The target is a DUF1007 domain-containing protein from Vibrio: MKTYIQGKNGMITSLKMEWTFDAMTSAYMLDGKDMSAENEQSSLQEVSASVLENMLYEHYFTYFYDGEAPIKYKVAQKGTLARNRSKLVLSFELPLSKPQPVTRDSLRLLIFEPSYYVDMAWKSSNDVILSPELERQCDLEVIEPNPTPEQMSYAMSLPADADPDNALGQLFTQTVKIHCASIPSV

The starting design is an 88-residue minibinder: MSKEISAVLNKYRDAMFEVNKKLDSMEVSDEEIKRGIKMVKALIDSVEKGGDEEDLEKIIKKYAGDDEEFIAQALRLFVIVALQLLKR

In silico complex, binder last:
Amino acid sequence: MKTYIQGKNGMITSLKMEWTFDAMTSAYMLDGKDMSAENEQSSLQEVSASVLENMLYEHYFTYFYDGEAPIKYKVAQKGTLARNRSKLVLSFELPLSKPQPVTRDSLRLLIFEPSYYVDMAWKSSNDVILSPELERQCDLEVIEPNPTPEQMSYAMSLPADADPDNALGQLFTQTVKIHCASIPSV
Amino acid sequence: MSKEISAVLNKYRDAMFEVNKKLDSMEVSDEEIKRGIKMVKALIDSVEKGGDEEDLEKIIKKYAGDDEEFIAQALRLFVIVALQLLKR
């Protein structure tokens, strides 16, 4: 998974996403579609539109915060689906509802499926990219999850009738923290 | 998600965690992909017809036997389809 944090003039304006699906999921997504050379691009566009429509109801599994305050974004734009060998790559952009001012260290981004049956991960900090203008002012770190033995025990011991919530997914997901040059006393 | 579906998924949760860690490096044959898709379609059909935990386990046994790695891969896809792509 790759994520591009886009902006200018000290403001974050959008997130650009690139999601790579595994071979079995990719084959399921194309199952029953006309992948002839004549129709391949039309079929890929139809699939990308359908997947993004469904992901809207799950907030695109994307959780962006300024401290405790959620940062809101619009419906996905510029959705495309491309083949990379046996895997599909979904690309789309989440424009923020308002430009988000950069901060010293209060901005954090998580991408996870709440029940944690599906793991979403950046392989390294190189897979989260600041736009060039933001990079002059900010850097980022990808913080690996570190659940305590008690938290792991609790998660694995949940009764069969317990409702999983997004807290379980957060326990096992990475956090991107964004750190920007600013005067802390202001 | 129903209690029956959650019970089946929780049974294989550890195997699903292990598959998630190695998906990028996994080599999956064309036969495994086709069989996985058939299994997922059967699971979805069973759920739509009100199938219980026993019905789901029978489908898992039919397509995957005791191959926990394959079961975990197919259930991961089932979750993607049932929760993420079909949920409204």

The site combines target helices and loops. Binder helix 1 lies along the loop carrying target Y116 and Y117, while binder helices 2 and 4 meet a largely nonpolar helical patch around target M24 and Y28. Target D22, D31 and K123 form salt bridges with the binder.

All structures and binding effects here are computed, not measured in a laboratory. Each mutant makes one swap in the baseline, the best design so far.

What does L to F at binder position 85 do? This helix 4 leucine rests against target V51, and its backbone hydrogen-bonds to target N54.

Prediction: Little changes, and the baseline stays. Phenylalanine keeps the backbone bond but leaves V51, suggesting that this side-chain contact is dispensable.

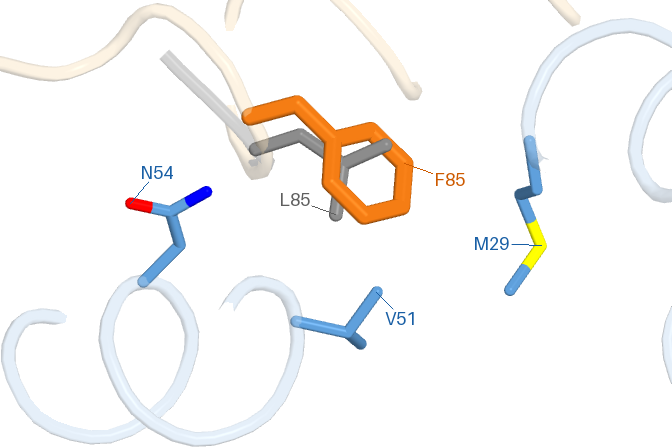
L to F at position 85, with the old side chain gray, the new one orange, and target M29, V51 and N54 blue. Throughout, dashed lines are the polar contacts of just the one model drawn; only those that persist from model to model count as bonds in the text.

What follows from K to I at binder position 87, a loop residue that only grazes target N54?

Prediction: The mutant is level with the baseline and is set aside. Isoleucine reaches target Y28 and M29, and its neighbors find new packing, but binder L85 loses its bond to N54. These changes may offset each other.

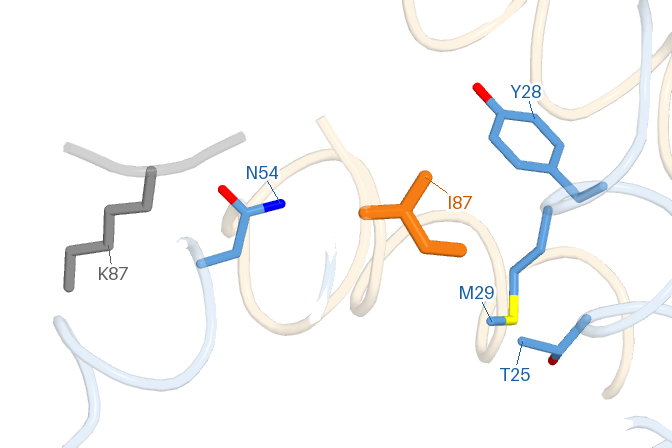
K to I at position 87, with the old binder overlaid on the new pose, near target T25, Y28, M29 and N54.

How does F to I at binder position 17 fare? The helix 1 phenylalanine leans on target Y116.

Prediction: Neither gain nor loss is expected, so F17 remains. Isoleucine has no stable target contact, while binder D24 gains a salt bridge to target K87.

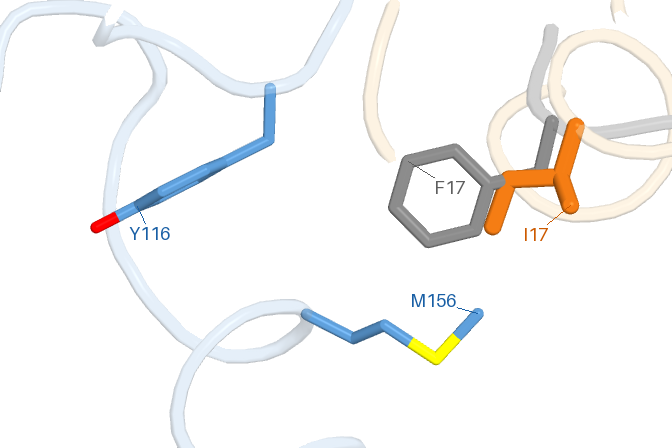
F to I at position 17, beside target Y116 and M156.

What about K to P at binder position 87, where lysine brushes target N54?

Prediction: Modelled binding holds steady, and the swap is dropped. The proline backbone hydrogen-bonds to target Y28. As with isoleucine, a new contact from this loop position seems to count for little.

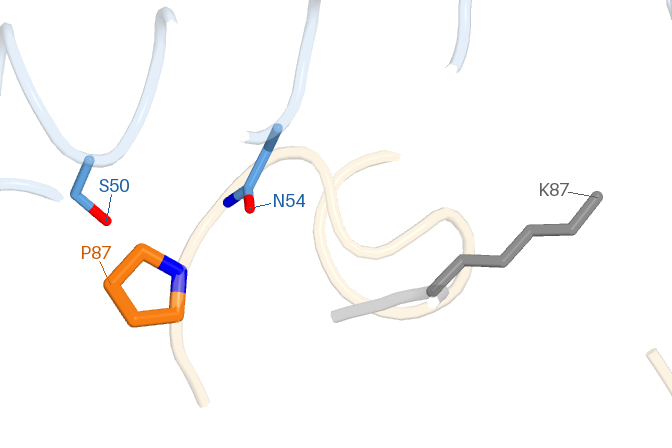
K to P at position 87, with the old binder overlaid on the new pose, near target S50 and N54.

What happens with L to F at binder position 83, a helix 4 residue in faint contact with target E58?

Prediction: The result is a tie, leaving the baseline as it is. The ring also just skims E58, so its extra bulk apparently finds no useful surface to cover.

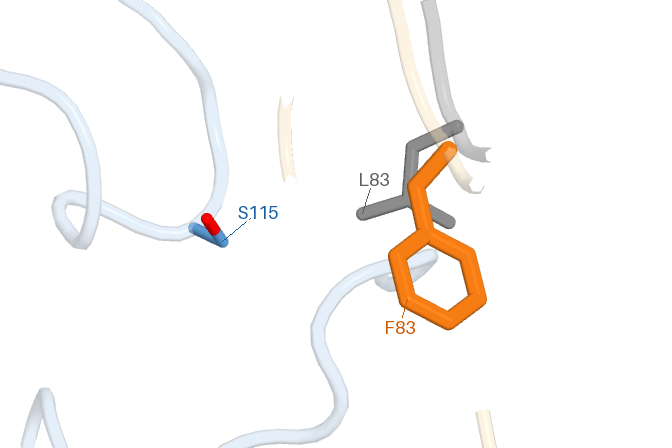
L to F at position 83, beside target S115.

How does the design respond to S to E at binder position 6? This helix 1 serine lightly touches target Y117 and A160.

Prediction: There is no clear change, and serine stays. Glutamate hydrogen-bonds to the A160 backbone, but binder N20 loses its bond to the Y117 backbone, perhaps an even trade.

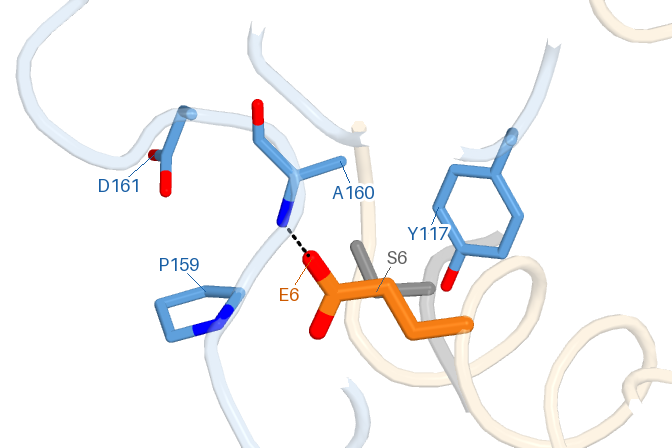
S to E at position 6, near target Y117, P159, A160 and D161.

What comes of G to Y at binder position 36, where the helix 2 glycine scarcely meets target M24?

Prediction: A predicted loss rules this swap out. Tyrosine packs against M24, but hydrogen bonds from binder N10 to target Y117 and binder D24 to target K87 disappear, as does binder L23's contact with target D22. Despite some new packing elsewhere, fitting in so large a ring may shift helix 1 unfavorably.

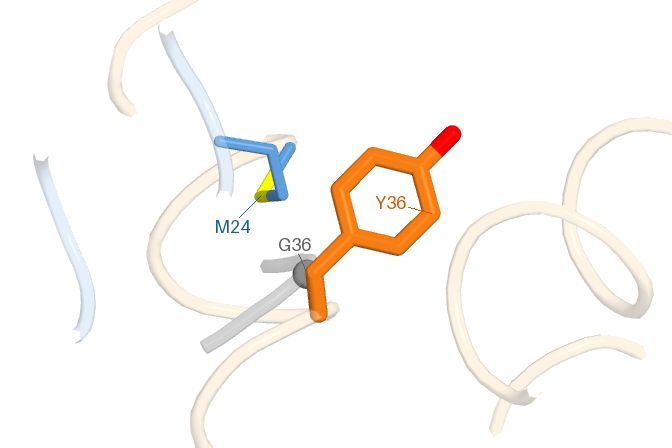
G to Y at position 36, beside target M24.

What is the effect of I to T at binder position 80? This helix 4 isoleucine sits against target T25 and V118.

Prediction: Expected binding is much the same, and I80 is retained. The smaller, more polar threonine only grazes V118, and the contacts do not explain why this costs so little.

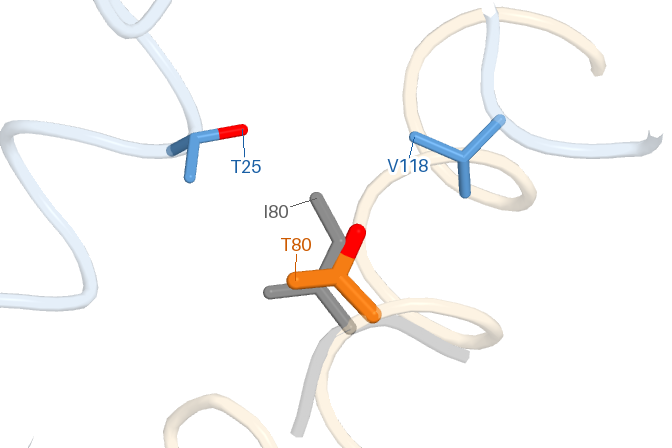
I to T at position 80, near target T25 and V118.

Where does F to Y at binder position 17 lead, adding a hydroxyl to the ring that touches target Y116?

Prediction: It makes no real difference, and the baseline stands. Tyrosine, like isoleucine, holds no steady target contact, which suggests that packing on Y116 is not essential.

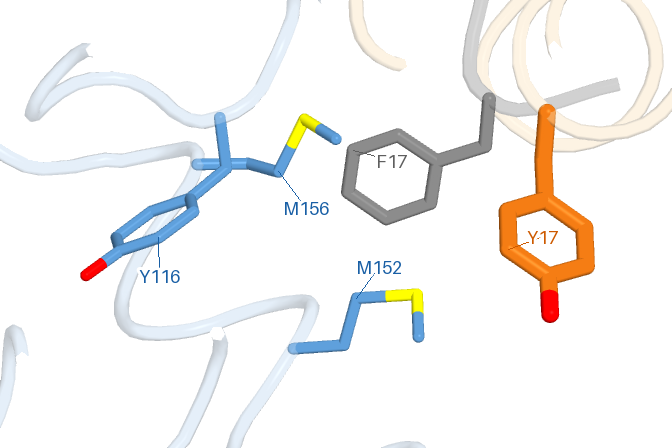
F to Y at position 17, near target Y116, M152 and M156.

What does K to S at binder position 3 bring? The lysine, early in helix 1, lies against target D161.

Prediction: The outcome is neutral, so lysine remains. Serine loses the contact, which probably contributes little at the edge of the interface.

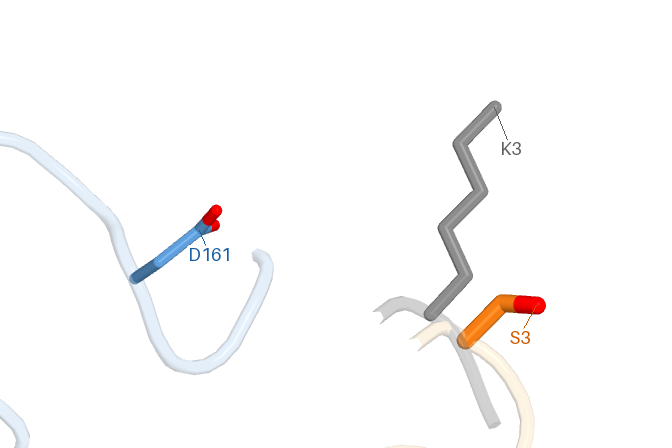
K to S at position 3, beside target D161.

How does V to A at binder position 81 turn out? The helix 4 valine presses on target Y28.

Prediction: This is a predicted gain, and the mutant becomes the baseline. Alanine still touches Y28, and binder V40 now reaches that ring too, although binder D24 loses its backbone bond to target K87. The smaller side chain may let Y28 settle between helices 2 and 4, and alanine also generally suits helices better than valine.

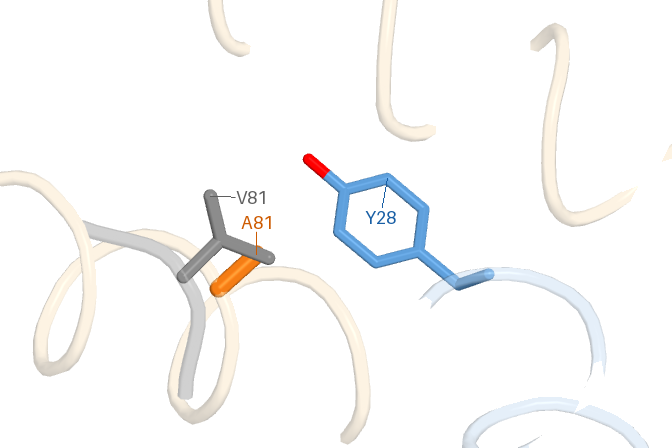
V to A at position 81, beside target Y28.

With A81 in place, what does Q to I at binder position 84 do? This helix 4 glutamine rests on target N54.

Prediction: The swap earns a predicted gain and joins the baseline. Isoleucine packs against target F21, M55 and F61, and its backbone hydrogen-bonds to N54. Binder L85 also meets target Y28 and M29, and binder D24 forms a salt bridge with target K87. The likely reason is that a branched hydrocarbon suits the nonpolar cluster better than a polar amide.

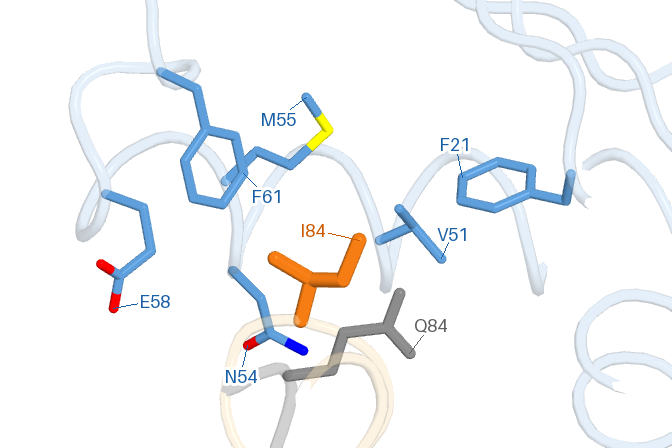
Q to I at position 84, among target F21, V51, N54, M55, E58 and F61.

What about Q to L at binder position 73, where the helix 4 glutamine contacts target M24?

Prediction: Computed binding hardly moves, and the swap is not kept. Leucine touches the same methionine, perhaps adding little to glutamine's packing. Elsewhere, binder I84 reaches target V51, while binder D24 loses its salt bridge to target K87.

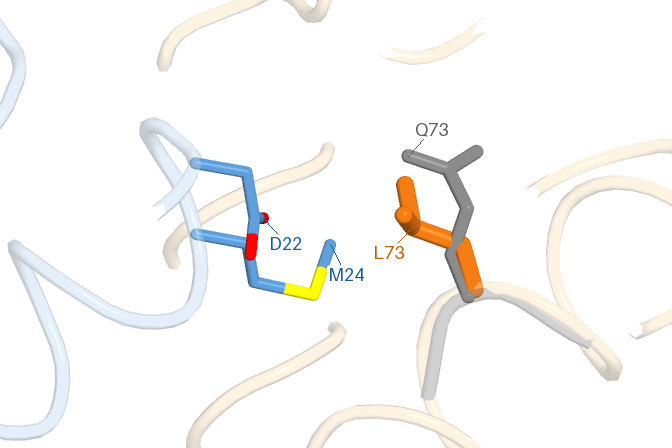
Q to L at position 73, near target D22 and M24.

What results from K to Q at binder position 34, a helix 2 residue with no lasting target contact?

Prediction: The mutant matches the baseline and does not replace it. Glutamine also stays clear of the target, so the charge here seems unimportant.

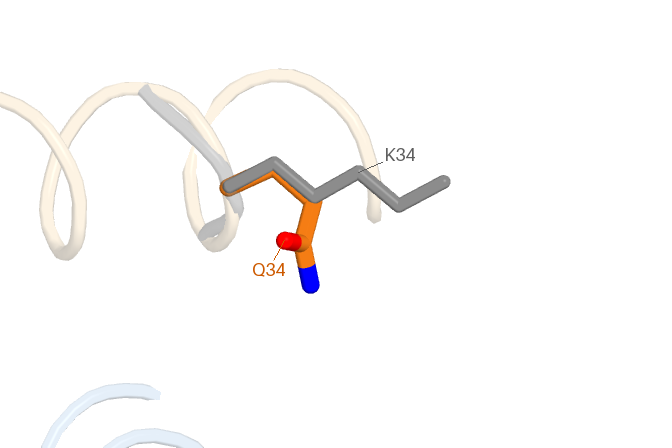
K to Q at position 34, with no target residue near enough to draw.

How does L to F at binder position 77 fare? This helix 4 leucine nestles against target M24, T25 and Y28.

Prediction: Leucine stays, because the swap brings a predicted loss. Phenylalanine touches the same residues, but the surrounding packing shifts. Binder V40 leaves Y28, binder I33 leaves target A23, and binder I80 trades T25 for target F21. Although binder K41 now reaches Y28, the larger ring probably crowds a closely fitted patch.

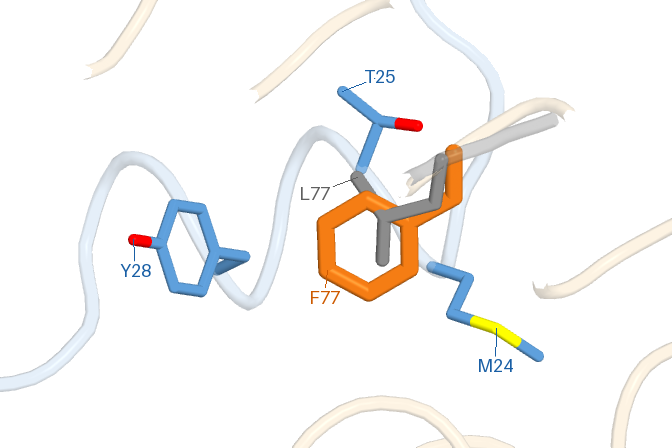
L to F at position 77, near target M24, T25 and Y28.

The best design carries V to A at position 81 and Q to I at position 84, for a large predicted gain over the start and a confidently modelled interface.

Its sequence is: MSKEISAVLNKYRDAMFEVNKKLDSMEVSDEEIKRGIKMVKALIDSVEKGGDEEDLEKIIKKYAGDDEEFIAQALRLFVIAALILLKR

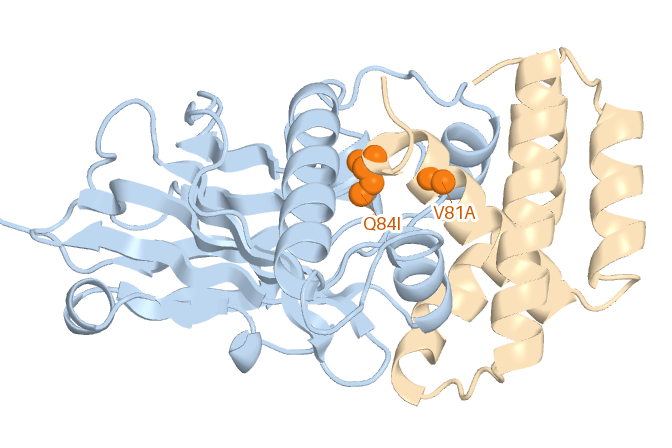
The final complex, with the target pale blue, the binder pale orange and the changed side chains as orange spheres.

Against this target, the predictions favor well-fitted nonpolar side chains on binder helix 4. That means isoleucine at 84 for target F21, M55 and F61, a small alanine at 81 beside target Y28, and leucine at 77 against target M24, T25 and Y28. In the final model, binder N10 and R13 also hydrogen-bond to target Y117, and binder D24, K41 and R76 supply salt bridges, though no swap tests these residues.

The predictions argue against bulky aromatic rings at binder positions 36 and 77, both facing target M24, and are indifferent to the swaps tried at 3, 6, 17, 34, 73, 80, 83, 85 and 87. An added contact is not enough on its own: the favored side chains appear to suit their patch while leaving their neighbors room to pack.